Student: The target is a HotDog ACOT-type domain-containing protein, with this sequence: MELDNDLAPGPQGELTLKVLADYQSVNTTGDVFGGWVAMQVDQAGEIMARKIARGRVVTVSIGSMSFMRPVKVGDILSLFTRVTEVGKTSIRVVVEAWVEDKQGSAKLTETSMVFVAIDPQGRTRRIQSAEY

The starting binder is: GLTPDERKNKGGYMIILKRAQKTLKGFKEQLAELEGSDDADSEENVDIMDLLREAIPLLKEFIAWLRQQ

Predicted complex (target, then binder):
Amino acid sequence: MELDNDLAPGPQGELTLKVLADYQSVNTTGDVFGGWVAMQVDQAGEIMARKIARGRVVTVSIGSMSFMRPVKVGDILSLFTRVTEVGKTSIRVVVEAWVEDKQGSAKLTETSMVFVAIDPQGRTRRIQSAEY
Amino acid sequence: GLTPDERKNKGGYMIILKRAQKTLKGFKEQLAELEGSDDADSEENVDIMDLLREAIPLLKEFIAWLRQQ
């Protein structure tokens, strides 16, 4: 089986967050701020991690983020998440950010994040196994 | 000071930075409390202390990275 450019892989994981880049998220040249993208990535990762932890989490690590293309006002950012590890109190989530246009989706960035489960007092707690 | 663009960009990273700094403080306090407790050597507390000792350096590296943005 050969690799096929016409069938490039799409996003991996669960669509977790979808946001519009509006005028408050862009610089004077119309490009979206990296800080805004980072906030969306952090929020998407947190949403997935809270689902797994069944409660509050905090971010303790974000891997490097290289942005493969500019994002313009009016673009839609779609964030996909997948869990790659679940420890006693920690969750590793890979977040893929994709930009949507008329021709379809194009990957913007991918990063690995680590979250730790916390209780209401902000103390580290164990992640409970799946239950009914 | 900062241009409007620089202020908006730093604002996004600054929100994440402030959260990470609060988390680091909380984790350090929890670790110190557990290390001084009467049942510090219980299996559960040893596990939690080990996890905190792994997480704190990661969080320090994350904070350092955020400050460079």
């Amino acid at each position: 089986m050969e690799l096929d450019n016409d069938l490039a892989p799409g996003p991996q994981g669960e669509l977790t967050l979808k946001v519009l880049a509006d005028y408050q998220s862009v610089n004077t040249t119309g490009d979206v701020f990296g800080g805004w993208v980072a906030m969306q990535v952090d929020q998407a990762g947190e949403i997935m991690a809270r689902k797994i932890a069944r409660g509050r989490v905090v971010t303790v690590s974000i891997g490097s983020m290289s942005f493969m293309r500019p994002v313009k006002v009016g673009d839609i950012l779609s964030l996909f998440t997948r869990v790659t590890e679940v420890g006693k109190t920690s969750i590793r989530v890979v977040v893929e950010a994709w930009v949507e246009d008329k021709q379809g989706s194009a990957k913007l960035t991918e990063t690995s994040m680590v979250f730790v489960a916390i209780d209401p007092q902000g103390r580290t707690r164990r992640i409970q196994s799946a239950e009914y | 000071g900062l241009t409007p663009d620089e202020r908006k960009n730093k604002g996004g990273y600054m929100i994440i930075l402030k959260r990470a700094q609060k988390t680091l403080k909380g984790f350090k306090e929890q670790l110190a409390e557990l290390e001084g407790s009467d049942d510090a050597d219980s299996e559960e507390n040893v596990d939690i202390m080990d996890l905190l000792r792994e997480a704190i350096p990661l969080l320090k590296e994350f904070i350092a990275w955020l400050r460079q943005q």

All structures and binding outcomes here are computed predictions rather than measurements.

What does the binder mutation I16->E do? I16, in helix 1, rests against the target's A38 and M39.

Tutor: It is predicted to be very harmful, and the mutant has no reliable placement on the target. A38 and M39 form a nonpolar patch on a target helix, so the likely problem is the cost of burying a charge there. The starting binder remains the working design.

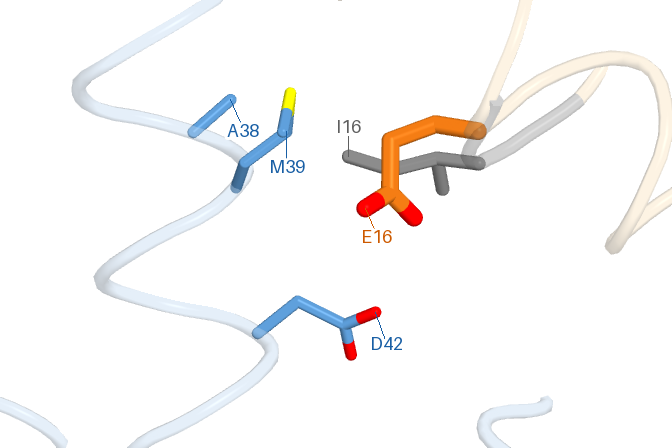
I16->E near target A38, M39 and D42, with the old side chain gray, the new one orange and target residues blue. Only one of the repeated predictions is pictured each time, with dashes for its possible hydrogen bonds; some don't hold up in repeat predictions, and the text doesn't count them.

Student: What about Q30->M/L51->F/F62->K? Q30 lies against target R123 and T124, hydrogen bonding to T124's backbone and side chain. In helix 2, L51 touches target T89, and F62 covers target T59, S61 and I62.

Tutor: Computed binding goes down sharply, and no convincing complex emerges. Methionine cannot replace glutamine's hydrogen bonds, and lysine puts a charge where a ring sat, but the three effects cannot be separated.

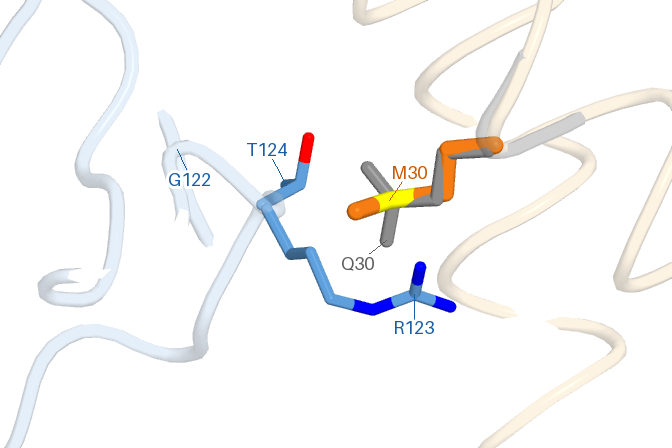
Q30->M, overlaid on the working design's pose, beside target G122, R123 and T124.

Student: And G12->H/Q30->F/D47->H? G12, in helix 1, only grazes target G35 and M39. Q30 bonds to target T124, and D47, in helix 2, forms salt bridges with target K88 and R126.

Tutor: This mutant is predicted to bind far worse. H12 reaches target F33, G35, W36 and M39, while binder I15 and F27 pick up target M39 and I118, respectively. But F30 keeps only target R123, and H47 loses both salt bridges. The lost polar contacts may outweigh the added packing.

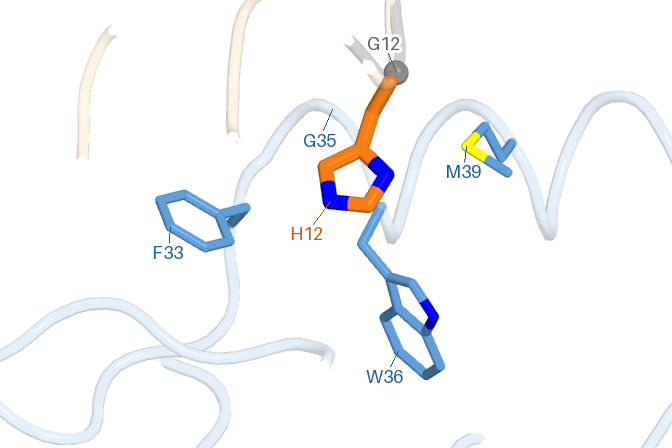
G12->H among target F33, G35, W36 and M39.

Student: How does N9->L/L51->H/F62->W fare? N9, in helix 1, touches target F33 and hydrogen bonds to the backbone of target G34 and G35. L51 meets target T89, and F62 lies on the target strand around S61.

Tutor: It is predicted to be strongly harmful, leaving the binder's position uncertain. Leucine's side chain cannot hydrogen bond, and tryptophan may crowd the strand, though neither is tested alone.

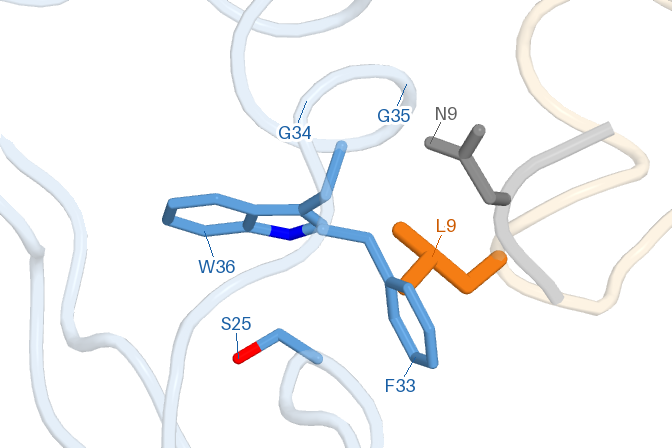
N9->L, placed on the working design's pose, near target F33, G34 and G35.

Student: Take K8->R/N9->E/L58->N. K8 leans on target F33, N9 bonds to target G34 and G35, and L58, in helix 2, just brushes target V60.

Tutor: Computed binding drops a long way. R8 adds a hydrogen bond to the backbone of target Y23, and E9 still bonds to target G34 and, through its own backbone, G35. However, binder D5 loses its packing on target T28 and F33 and its bond to T28's backbone. The longer side chains may unsettle this end of helix 1.

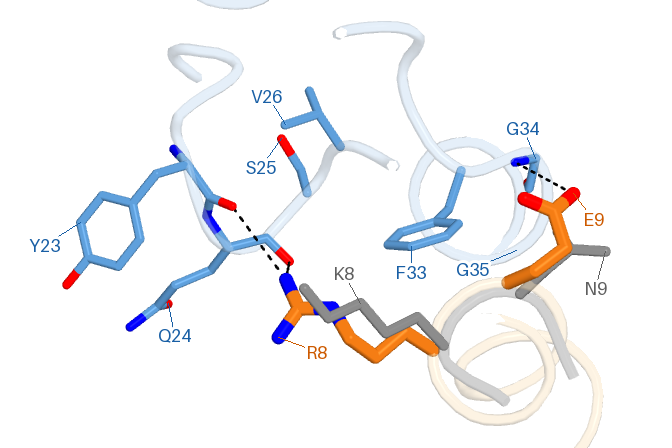
K8->R/N9->E with target Y23, F33, G34 and G35.

Student: What happens with Y13->W/Q30->W/D47->W? Y13, in helix 1, sits on target G34, G35 and A38 and hydrogen bonds to G34's backbone. Q30 holds target T124, and D47 pairs with target K88 and R126.

Tutor: The mutant is predicted to bind much worse, with no dependable bound structure. Bulky rings probably cannot reproduce those polar contacts, but no single mutation can be blamed.

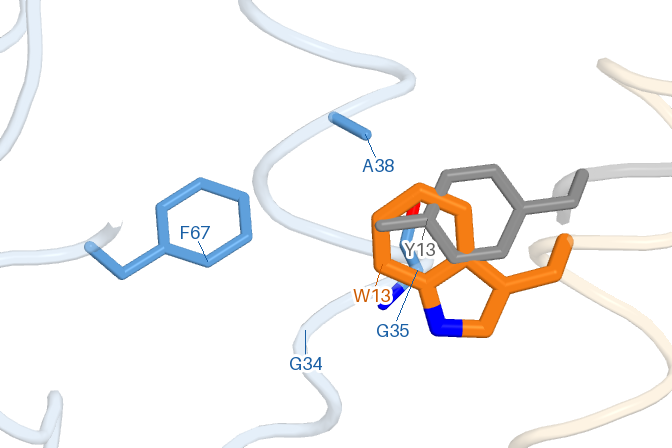
Y13->W beside target G34, G35, A38 and F67.

Student: And Y13->L alone, replacing that ring on target G34, G35 and A38?

Tutor: Computed binding falls steeply. L13 keeps only target G35 and loses the hydrogen bond, and binder I16 comes off target A38. New contacts from binder K8 to target Q24 and binder L59 to target V60 do not compensate. Glycines leave the target's backbone exposed, which seems to suit tyrosine's particular reach and hydroxyl.

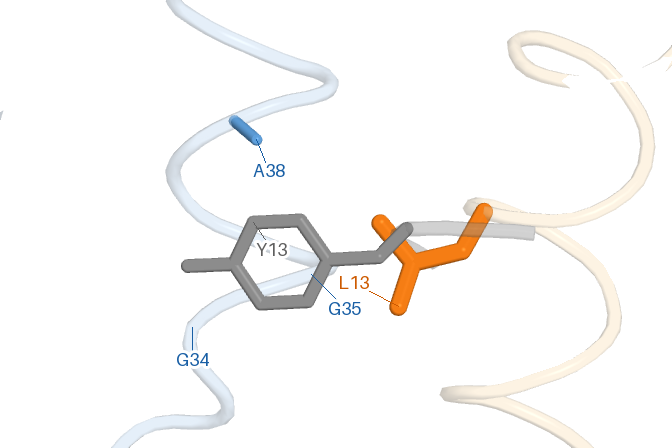
Y13->L next to target G34, G35 and A38.

Student: What does Q30->I do by itself, where glutamine meets target R123 and T124?

Tutor: It is predicted to be very harmful, and the binder finds no trustworthy placement. Isoleucine is branched and lacks a polar tip, so this isolated change suggests that the hydrogen bonds to target T124 matter. Their loss could also contribute to the earlier results involving Q30.

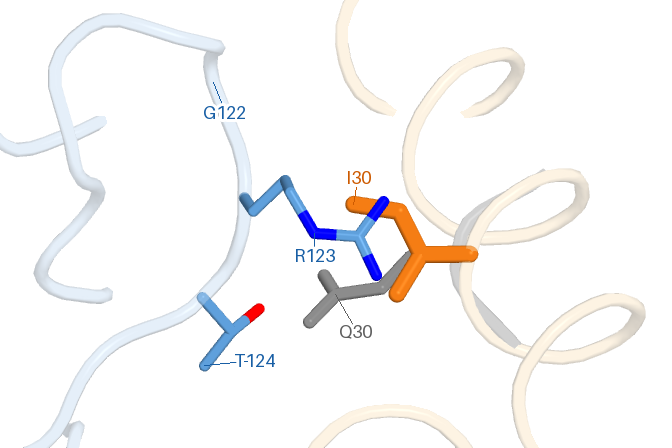
Q30->I, superimposed on the working design's pose, near target G122, R123 and T124.

Student: Consider I15->R/T23->S/Q30->R, all in helix 1. I15 skims target M39, T23 touches target V58, and Q30 bonds to target T124.

Tutor: This one is predicted to bind far worse. R15 lies against target M39 and S23 keeps target V58, but R30 loses the hydrogen bonds and brings a positive charge close to target R123. Repulsion plausibly adds to the loss.

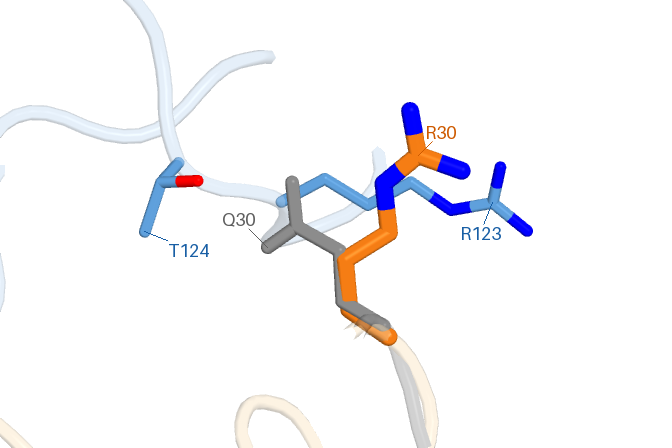
Q30->R alongside target R123 and T124.

Student: How about I16->F, on the patch formed by target A38 and M39?

Tutor: Computed binding goes down, though less than with glutamate. F16 keeps both contacts and reaches target D42, but binder Y13 loses target A38. The site seems to favor a nonpolar side chain compact enough to leave room for its neighbor.

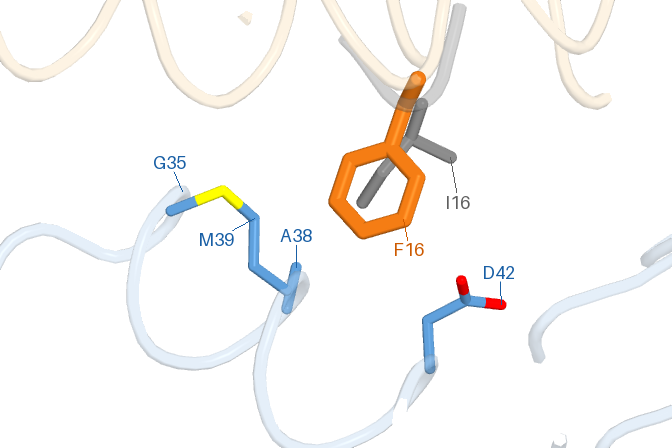
I16->F with target G35, A38, M39 and D42.

Student: And F27->L? F27, in helix 1, nestles against target V58, V60 and V116.

Tutor: That is predicted to be strongly harmful. L27 makes only glancing contact with target V60 and T124. Leucine is also nonpolar, but apparently too small to span these strand valines.

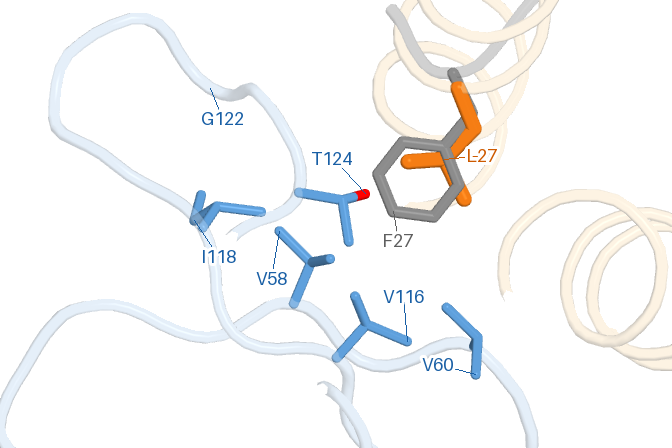
F27->L near target V58, V60, V116 and T124.

Student: What of D5->T/N9->L/D47->W? D5 touches target N27, T28 and F33 and hydrogen bonds to T28. N9 bonds to target G34 and G35, and D47 bridges to target K88 and R126.

Tutor: Computed binding goes far down, and the complex is too uncertain to read contacts from. Disrupting polar anchors on both binder helices at once is a plausible cause.

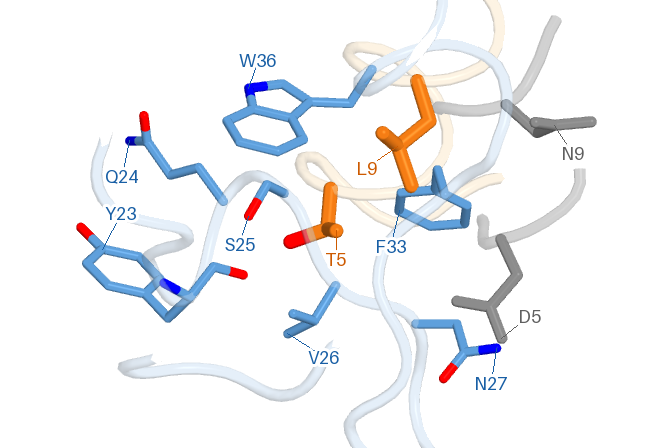
D5->T/N9->L, overlaid on the working design's pose, near target N27, F33 and W36.

Student: What does G12->F do, where glycine scarcely reaches target G35 and M39?

Tutor: It is predicted to be helpful, and this mutant becomes the working design. F12 fits against target F33, G35, W36 and M39, and binder I15 gains target M39. The ring probably fills a nonpolar hollow, and replacing glycine may steady the helix. Histidine reaches the same residues, hinting that the earlier mutant suffers from its other mutations.

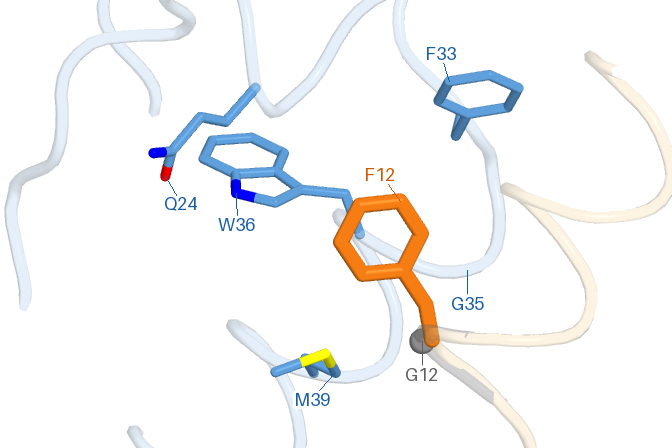
G12->F amid target F33, G35, W36 and M39.

Student: From there, what about F12->I/Q30->E/L51->G? F12 occupies that hollow, Q30 meets target R123 and T124, and L51 now touches target T89 and V116.

Tutor: The mutant is predicted to bind better, so all three mutations enter the working design. I12 keeps target F33, G35 and M39, E30 preserves the hydrogen bonds to target T124, and G51 hardly reaches target T89. Binder I15 loses target M39, but D47 packs against target R126, L58 gains target V114, and L59 bonds backbone to backbone with target V60. Glutamate may suit the positive target R123, and glycine may let helix 2 settle closer, but the credit cannot be divided.

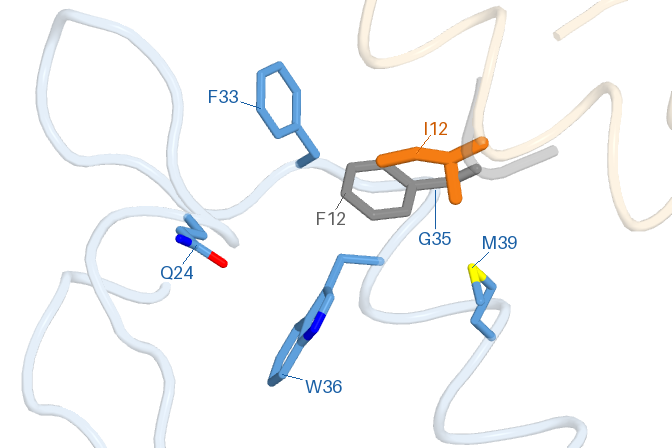
F12->I among target F33, G35, W36 and M39.

Student: How does N9->I/I16->M/L52->R compare? N9 touches target F33 and bonds to target G35, I16 rests on target A38 and M39, and L52, in helix 2, meets target T124.

Tutor: It is predicted to be very harmful, with no credible bound arrangement. Isoleucine lacks the bonding amide, and arginine may be repelled by the target's arginine-rich loop around T124. Methionine's share is unknown.

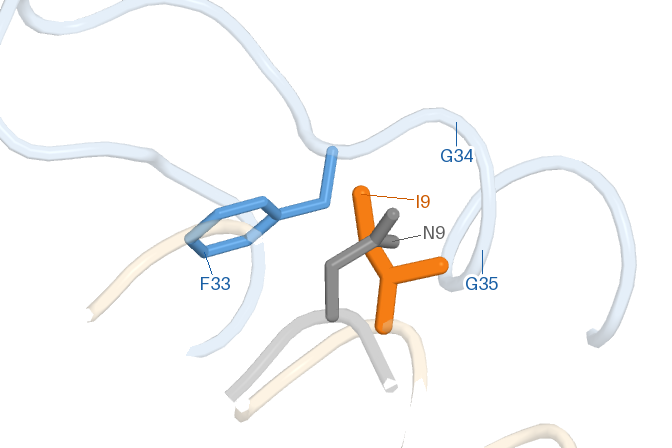
N9->I beside target F33, G34 and G35.

Student: And E30->H/I48->R/L59->W? E30 bonds to target T124, which I48 also touches from helix 2. L59 both packs against and bonds to target V60.

Tutor: Computed binding plunges, and the binder's placement becomes unreliable. Removing a negative charge and adding a positive one probably suits that basic loop poorly, and tryptophan may push helix 2 off the strand.

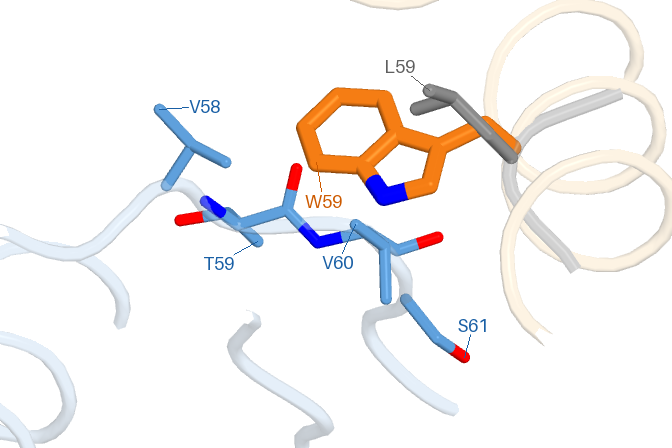
L59->W, set on the working design's pose, by target V58, T59, V60 and S61.

Student: What happens with N9->W/E30->Q/E33->D? N9 meets target F33 and G35, E30 holds target T124, and E33, in helix 1, forms a salt bridge with target R123.

Tutor: It is predicted to bind worse. W9 keeps target F33 but loses its hydrogen bond, Q30 bonds only to the backbone of target T124, and D33 loses the salt bridge. Binder K8 and I12 leave target F33, and I12 also leaves target G35, although F27 gains target I118 and L58 gains target V60. Tryptophan may displace its neighbors, while aspartate seems too short.

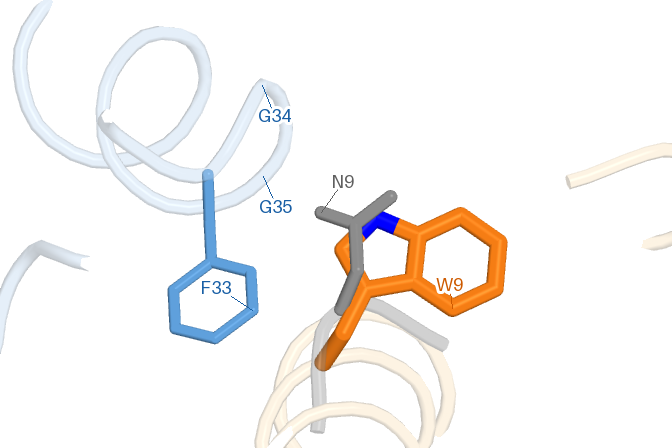
N9->W near target F33, G34 and G35.

Student: What about F62->G, where the ring spans target T59, V60, S61 and I62?

Tutor: That is predicted to be harmful. G62 makes no lasting contact. Binder A55 and L58 gain target V60 and Y13 bonds to target G35, but Y13 and I16 both lose target A38. Removing the ring probably costs packing and lets the binder shift.

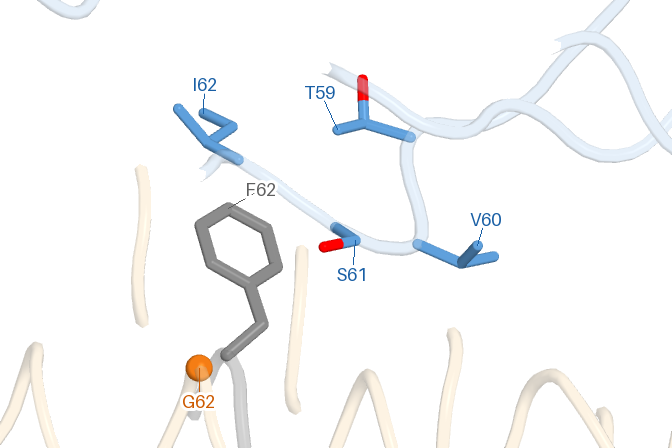
F62->G alongside target T59, V60, S61 and I62.

Student: Which design comes out best overall?

Tutor: The working design carrying G12->I/Q30->E/L51->G relative to the start. It is predicted to bind far better than the starting binder, with a confidently modelled interface. Its sequence is: GLTPDERKNKGIYMIILKRAQKTLKGFKEELAELEGSDDADSEENVDIMDGLREAIPLLKEFIAWLRQQ

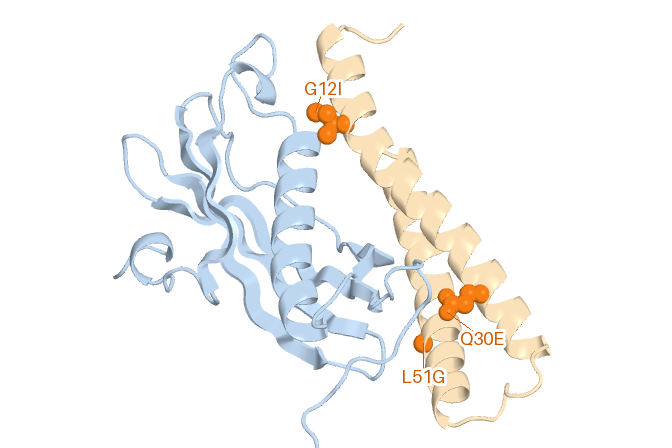
The whole final complex, with the target pale blue, the binder pale orange and side chains that differ from the start as orange spheres.

Student: So what does this target want from a binder?

Tutor: The predictions favor well-sized nonpolar side chains flanked by polar anchors. On helix 1, that means isoleucine or phenylalanine at 12 against target F33 and M39, tyrosine at 13 on the target's exposed glycines, isoleucine at 16, and phenylalanine at 27 across the target's valines. On helix 2, L59 and F62 cover the target strand around V60, while position 51 can do without a side chain in this combination.

The favored anchor at 30 is glutamate or glutamine, hydrogen bonding to target T124. Combined mutations also suggest keeping D5 and N9 for their bonds to the target's backbone, and E33 and D47 opposite target R123, K88 and R126.

The predictions disfavor charge or extra bulk at 16, smaller replacements for the rings at 13, 27 and 62, a nonpolar side chain at 30 and, less certainly, positive charge facing the target's arginine-rich loop.